Biochemist: The target is a DUF1795 domain-containing protein from Gammaproteobacteria: MEYLLQEGTITLPDDFYDRTVNTFALGSTIPAPLSVTVARDNMLPDETMPSYVKRQMQLMQAHIKGYKLVDHKEMKLPSNPNIEGAHIEAYYKSEGKYYYQRQAAFEIYPKRILVFSCTSQEQFTKQQDKLWQDLLASYKQRENSTQSK

The starting minibinder is: MSRWERIVDELVDRLVAEVQRRGLLEIYGPWPLIIFIRSEPAFNLPDDPTDEQVEETLEMTLKQIAEN

Computed backbone of the complex, before any changes:
Amino acid sequence: MEYLLQEGTITLPDDFYDRTVNTFALGSTIPAPLSVTVARDNMLPDETMPSYVKRQMQLMQAHIKGYKLVDHKEMKLPSNPNIEGAHIEAYYKSEGKYYYQRQAAFEIYPKRILVFSCTSQEQFTKQQDKLWQDLLASYKQRENSTQSK
Amino acid sequence: MSRWERIVDELVDRLVAEVQRRGLLEIYGPWPLIIFIRSEPAFNLPDDPTDEQVEETLEMTLKQIAEN
């Protein structure tokens, strides 16, 4: 399997799974005031987008100590409204400190999920609201003529 | 719930708790870590695994998380 990196390409055996998580941090401070991640997942064969999201929310609430789900809604990918997704807001407490989160997941190919997450050490500002909206709007699928409905 | 399902659930609990204790949750976030933990091949334990097999699986998975 040919795999595209930001810096070039590599070739892996076909039985390798892509578990890549991209992590980005705002600025150079430690800890960062704002961070972004992009993760990949697959649905179970019988799942729909709503049932996949429900399963993930249940797992996070059940296993992450101090996790609180604040809001959940359906959301279509801004660049392609035929792509179903979900948006959640949450917070969790870790080592006596609160972390505030937004997450958006989209079924970008059949049963293939892309998950965007943003985490802040403080409640999100209006500037960070715009950053989040711009980030989600910026995602565009690469041209791939082999993927038809 | 089967014994296998309870063992897997307990492993997930322990892994997430350790990840949270180590501060790794702040690096990766809840959703990506749940995906990773849920998808880890080490959860392919045999039916009716021993306590030793369970602990070995936990240690291997925690080591992988710490290395990433």
């Amino acid at each position: 399997m040919e795999y595209l990196l930001q810096e070039g390409t590599i070739t892996l055996p076909d039985d390798f799974y892509d578990r890549t998580v991209n992590t980005f941090a705002l600025g150079s401070t430690i800890p960062a005031p704002l961070s972004v991640t992009v993760a990949r997942d697959n649905m179970l064969p019988d799942e729909t987008m709503p049932s996949y999201v429900k399963r993930q929310m249940q797992l996070m609430q059940a296993h992450i100590k101090g996790y609180k789900l604040v809001d959940h809604k359906e959301m279509k990918l801004p660049s392609n409204p035929n792509i179903e997704g979900a948006h959640i807001e949450a917070y969790y407490k870790s080592e006596g400190k609160y972390y505030y989160q937004r997450q958006a997941a989209f079924e970008i190919y059949p049963k293939r999920i892309l998950v965007f997450s943003c985490t802040s050490q403080e409640q999100f500002t209006k500037q960070q609201d715009k950053l989040w909206q711009d980030l989600l709007a910026s995602y565009k699928q690469r041209e791939n003529s082999t993927q038809s409905k | 719930m089967s014994r296998w399902e309870r063992i897997v659930d307990e492993l997930v609990d322990r892994l997430v708790a350790e990840v949270q204790r180590r501060g790794l949750l702040e690096i990766y976030g809840p959703w990506p870590l749940i995906i990773f933990i849920r998808s880890e091949p080490a959860f392919n334990l045999p039916d009716d695994p021993t306590d030793e097999q369970v602990e070995e699986t936990l240690e291997m998975t925690l080591k992988q998380i710490a290395e990433n």

Structural biologist: Every structure and change in binding here is predicted, not measured.

Biochemist: The first round is Q20E+P41V. Binder Q20 hydrogen-bonds to the target backbone at K65 and K93, and P41 rests against target R19. Is binding predicted to improve or worsen?

Structural biologist: To improve, making this the baseline. E20 hydrogen-bonds to target S94, while V41 makes no lasting contact. An acid may suit the nearby lysines, but either mutation could be responsible.

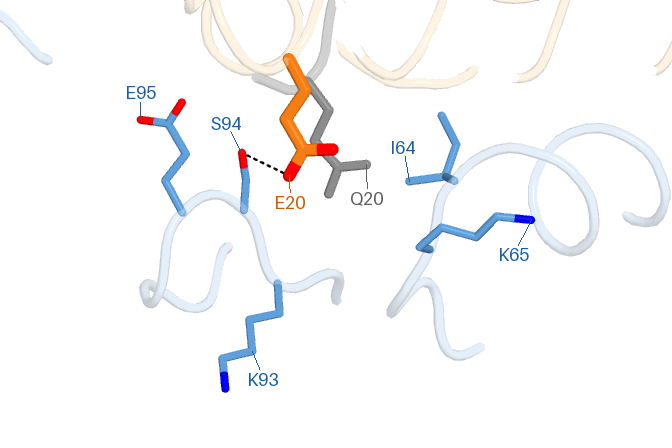
Q20E near target K65, K93 and S94, with the old side chain gray, the new one orange and target residues blue. The close-ups each come from a single predicted structure, whose polar contacts are dashed; only those that persist from model to model count as bonds in the text.

Biochemist: Binder I34, in helix 3, lies against target L59 and H63. What is the predicted binding consequence of I34F?

Structural biologist: Decline. The binder has no reliable placement, suggesting that the aromatic ring fits this spot less well than compact isoleucine.

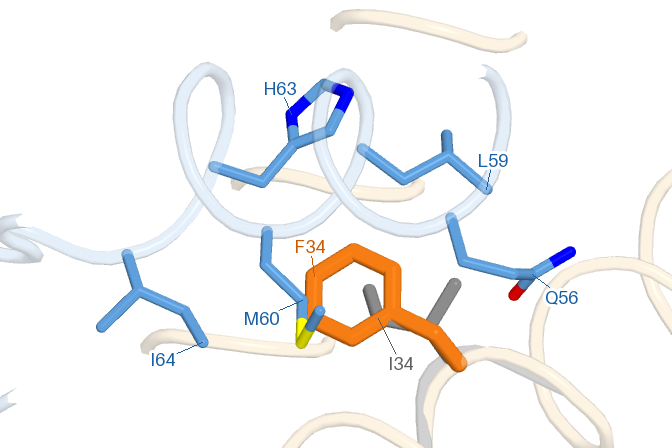
I34F beside target L59, M60 and H63.

Biochemist: Binder R21 grazes target E95, and E26 contacts target Y99. Is complex formation predicted to be favoured or disfavoured by R21I+E26W?

Structural biologist: Neither, so the baseline stays. I21 still grazes E95. W26 spreads across target P31, A32, S35 and Y99, but binder E20 loses its hydrogen bond to target S94. Gains and losses may cancel.

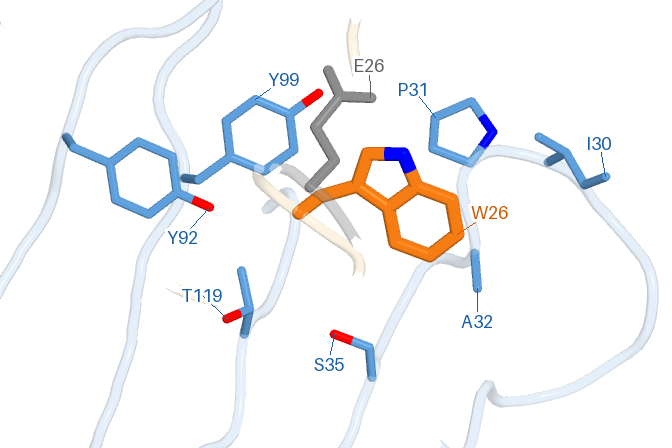
E26W with target P31, A32, S35 and Y99.

Biochemist: Binder D9 touches target H63, and I35 touches target D41. Is D9L+I35L expected to bind less well than the baseline?

Structural biologist: Yes, less well, with no dependable pose. Losing a polar partner for the histidine could matter, as could moving the side-chain branch at 35.

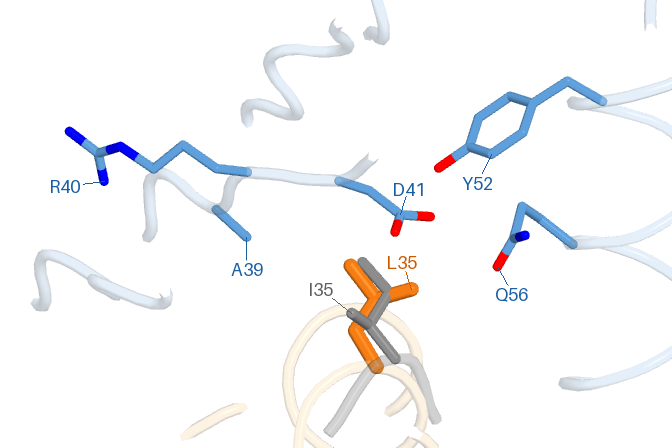
I35L near target R40 and D41.

Biochemist: Binder Y28 lies against target T23, and loop residue G29 brushes target Q101. Is Y28F+G29V a predicted improvement or regression?

Structural biologist: An improvement, and the new baseline. The binder shifts, bringing its D13 and A17 against target H63. F28 only skims target Y92, and V29 lightly touches target T37, Q101, Q103, S117 and T119. The repositioning may matter more than these faint contacts.

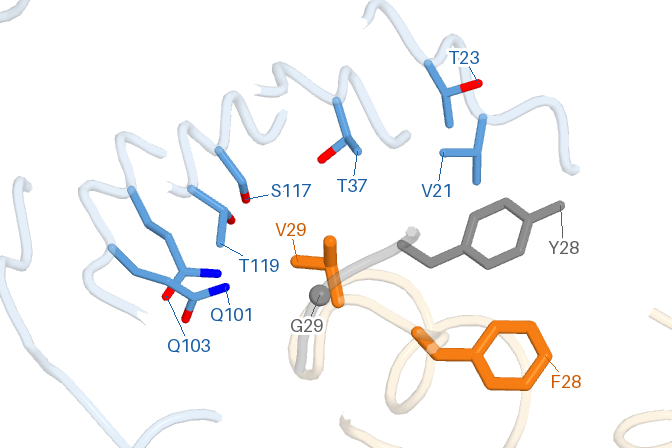
Y28F+G29V with target T23, T37, Q101 and Q103.

Biochemist: Binder D13 hydrogen-bonds to target H63. E20 now lies along target H63, I64 and K65, bonding to the K65 backbone. Is predicted binding preserved, improved or reduced following D13N+E20L?

Structural biologist: Greatly reduced, with no trustworthy placement. Both mutations remove negative charge, and leucine's side chain cannot hydrogen-bond, so lost polar interactions are a plausible cause.

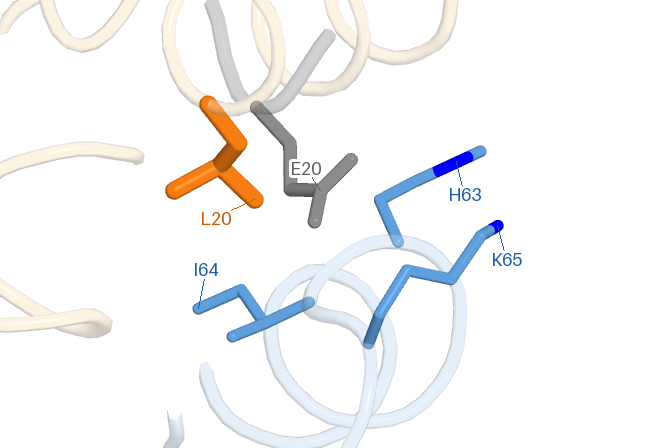
E20L, overlaid on the earlier pose, near target H63, I64 and K65.

Biochemist: Binder V12 and I34 both contact target L59, while E40 forms a salt bridge with target R19. Does V12L+I34N+E40S improve or worsen predicted binding?

Structural biologist: It worsens it sharply, leaving the pose uncertain. Asparagine puts a polar group at a hydrophobic contact, and serine cannot replace the salt bridge. Either could hurt, as could the larger L12.

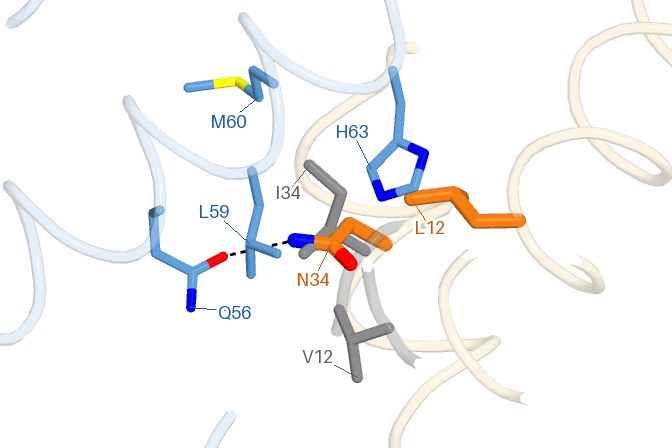
V12L+I34N near target L59, M60 and H63.

Biochemist: E20R+R38Q changes the binder's acid beside target K65, plus an arginine that touches target L44 and sits near the like-charged target R55. What is the predicted effect, briefly?

Structural biologist: A steep decline. No convincing pose emerges. Any relief from repulsion at 38 may be outweighed by placing a positive charge beside K65.

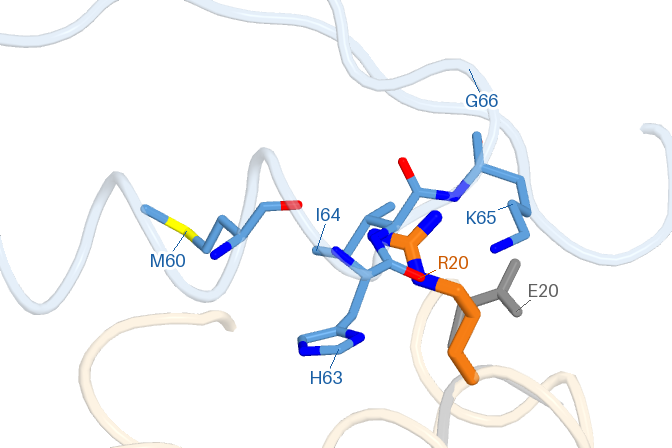
E20R, overlaid on the earlier pose, near target H63, I64 and K65.

Biochemist: Binder A17 sits against target H63, and I34 against target L59. Does the prediction favour or disfavour the complex with A17P+I34M?

Structural biologist: It strongly disfavours it, and the binder's position is unresolved. Proline probably disrupts helix 1, which prevents a fair judgement of methionine at 34.

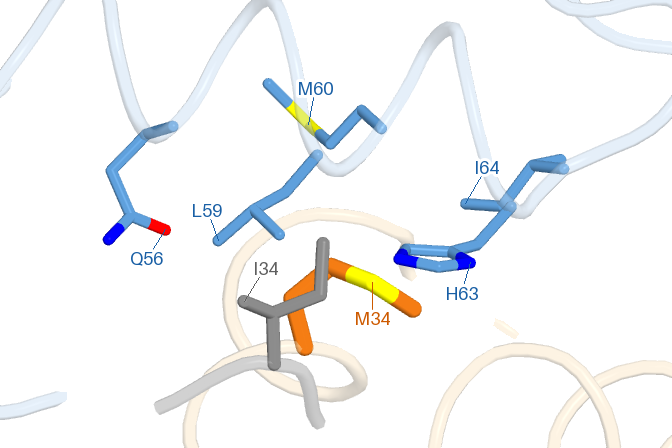
I34M beside target L59, M60 and H63.

Biochemist: A17E+L25F changes that same alanine, along with binder L25, which contacts target I64 and makes a backbone hydrogen bond with target Y92. Is it expected to bind less well?

Structural biologist: Yes, far less well, without a credible pose. Both replacements are larger and may crowd the interface.

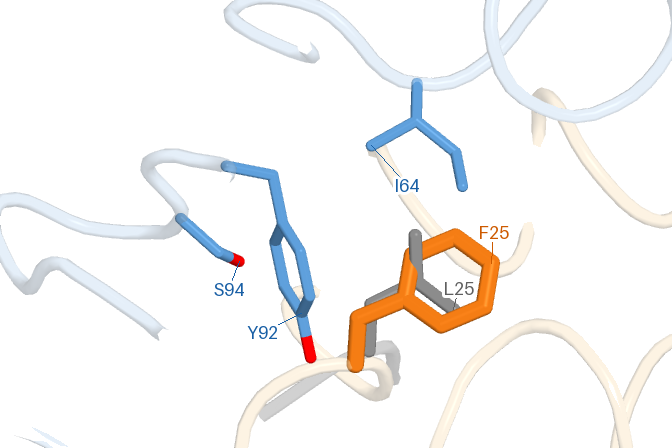
L25F near target I64, Y92 and S94.

Biochemist: Now E20D+F28Y+D47G. Binder E20 still lies along target H63 to K65, F28 skims target Y92, and loop residue D47 has no persistent target contact. A predicted improvement or regression?

Structural biologist: An improvement, and it becomes the baseline. The shorter D20 keeps the charge, the I64 contact and the K65 backbone bond. Y28 still skims Y92, G47 stays clear of the target, and binder L25 gains side-chain contact with Y92. That packing may help, though no single mutation can be credited.

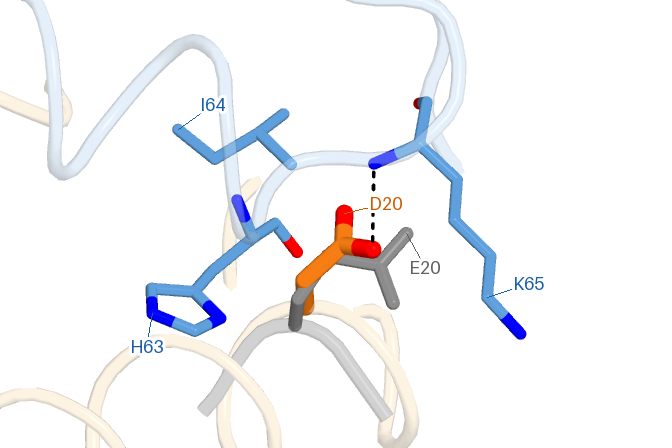
E20D with target H63, I64 and K65.

Biochemist: Binder L25 now nestles against target I64 and Y92. E26 has a backbone hydrogen bond with target S94 and touches target E95, another acid. Does L25H+E26R preserve, improve or reduce predicted binding?

Structural biologist: It reduces it greatly. H25 keeps I64 but loses Y92, while R26 touches S94 and E95 without forming a salt bridge. The charge reversal looks attractive, but may not repay weaker hydrophobic packing at 25.

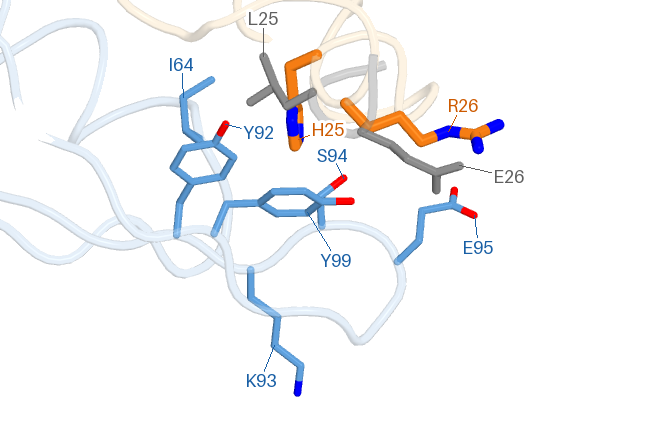
L25H+E26R with target I64, Y92, S94 and E95.

Biochemist: E26P+I35V+D51P changes that binder glutamate, I35 against target R40 and D41, and D51, which has no regular target partner. Is binding predicted to improve or worsen?

Structural biologist: To worsen considerably. P26 touches target S94 and Y99 but loses the backbone hydrogen bond, V35 keeps only D41, and P51 has no partner either. Proline lacks a backbone NH, and these substitutions could also strain helices 2 and 4.

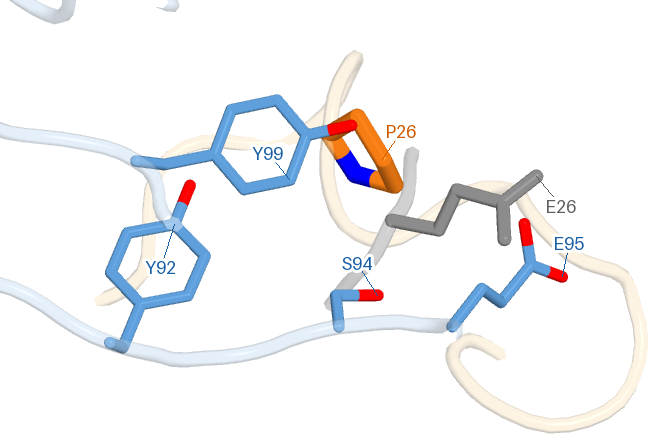
E26P with target S94, E95 and Y99.

Biochemist: Binder G23, in a loop, makes only glancing contact with target S94 and E95. How would you sum up the predicted effect of G23I?

Structural biologist: A large decline, with no well-defined pose. The turn probably needs glycine's backbone freedom, or lacks room for a branched side chain.

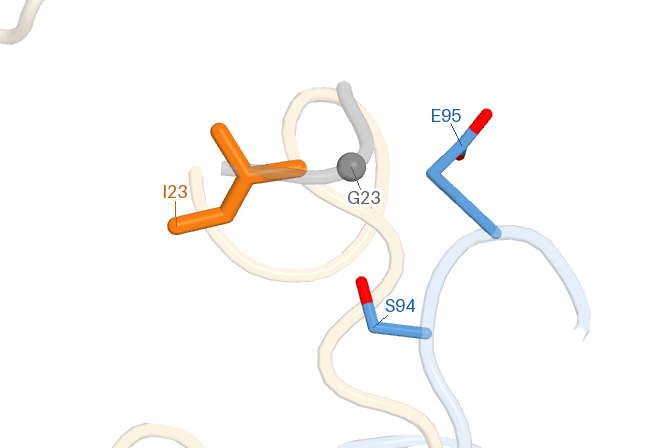
G23I, overlaid on the earlier pose, near target S94 and E95.

Biochemist: Binder D13 touches target H63, and P30 sits among target M60, I64 and Y92. Is the modelled complex favoured or disfavoured by D13A+P30E?

Structural biologist: Heavily disfavoured, and the binder cannot be placed reliably. Burying a charge in that hydrophobic patch is a likely cost, although losing D13 could contribute.

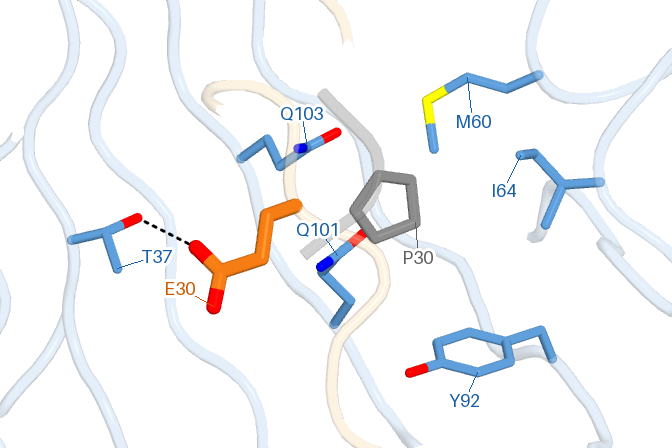
P30E among target M60, I64 and Y92.

Biochemist: Binder V29 lightly touches target T37, Y92, Q101, Q103, S117 and T119. Is V29G expected to bind less well than the baseline?

Structural biologist: No, better, and it is carried forward. G29 just brushes Y92 and Q101. The pose shifts: binder Y28 settles against target V21 and T23, and E26 hydrogen-bonds to target S94. Glycine may let the loop seat better. Valine's earlier gain came together with Y28F, so it may have owed little to valine, or depended on that context.

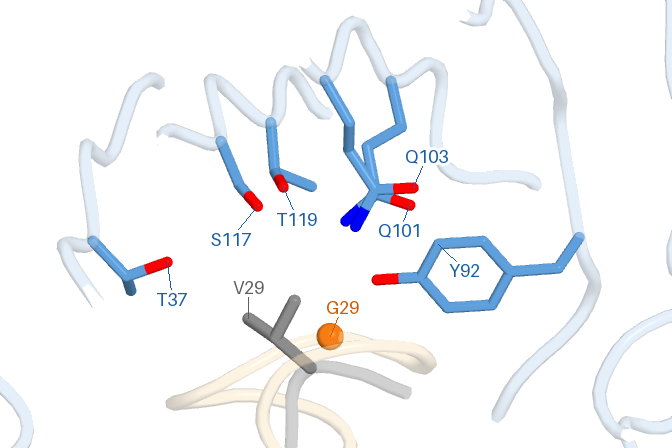
V29G near target T37, Y92, Q101 and Q103.

Biochemist: Binder L25 now contacts target Y92, and Y28 covers target V21 and T23. Is L25F+Y28N a predicted improvement or regression?

Structural biologist: A regression. F25 reaches target I64, Y92 and S94, but N28 only grazes target V21, T23 and T37, and binder E26 loses its S94 hydrogen bond. The extra contact at 25 apparently cannot compensate, and may itself disturb the fit.

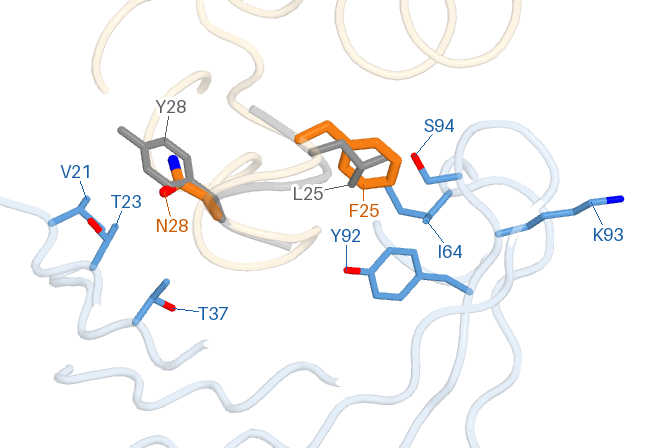
L25F+Y28N with target V21, T23, I64 and Y92.

Biochemist: In binder helix 4, E55 forms a salt bridge with target R55, L58 grazes target L59, and L62 contacts target L59 and H63. Is predicted binding preserved, improved or reduced by E55I+L58Y+L62Q?

Structural biologist: Much reduced. None of the replacements keeps a stable target contact. This helix probably supplies useful charge pairing and hydrophobic cover, though the mutations' shares cannot be separated.

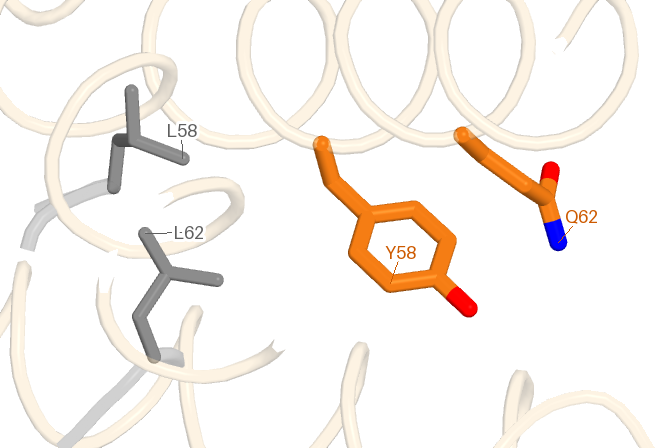
L58Y+L62Q, with the old binder overlaid on the new pose and no target residue close enough to draw.

Biochemist: Binder S39 hydrogen-bonds to target R19. Does S39Y improve or worsen predicted binding?

Structural biologist: It worsens it greatly. Y39 lies against R19 without the hydrogen bond, while binder W31 loses contact with target V53 and I34 with target M60. The bulky ring may nudge helix 3 out of position.

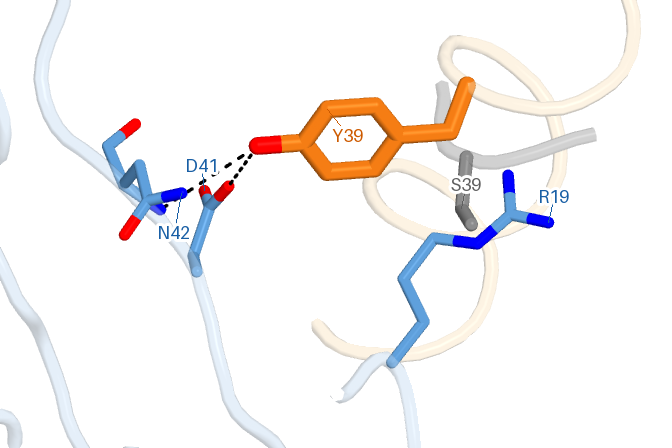
S39Y with target R19, D41 and N42.

Biochemist: Which design is best overall?

Structural biologist: The baseline set by V29G, with a confidently modelled interface and far better predicted binding than the start. Its net mutations are Q20D+P41V+D47G, since positions 28 and 29 have reverted.

Its sequence is: MSRWERIVDELVDRLVAEVDRRGLLEIYGPWPLIIFIRSEVAFNLPGDPTDEQVEETLEMTLKQIAEN

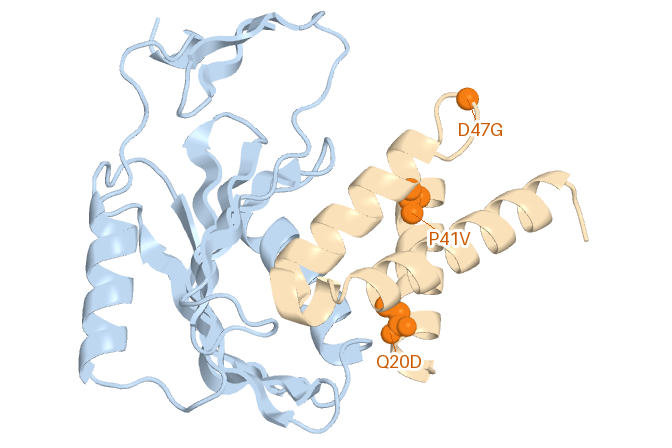
The final complex, with the target pale blue, the binder pale orange and side chains differing from the start as orange spheres.

Biochemist: What does this target want from a binder?

Structural biologist: The predictions favour a hydrophobic centre on helix 3. Binder W31, never mutated here, sits among target Y52, V53, M60, I88 and V115 and hydrogen-bonds to Y52. Binder P30 meets target M60, I64, Y67 and Y92, while I34 covers L59 and M60. Around them, the favoured binder has leucine at 25 against target Y92, an aromatic ring at 28 over target V21 and T23, isoleucine at 35, and leucine at 62 against target L59 and H63.

At the polar rim, they favour a small hydrogen-bonding S39 and an acidic E40 for target R19, R38 for target D41, and E55 for target R55. The improved designs all have an acid at 20, though its final contacts don't explain why. Glycine suits binder loop positions 23 and 29.

They argue against extra bulk at 23, 34 and 39 and, less certainly because those mutations came in groups, against polar or charged side chains at hydrophobic contacts and new prolines in helices.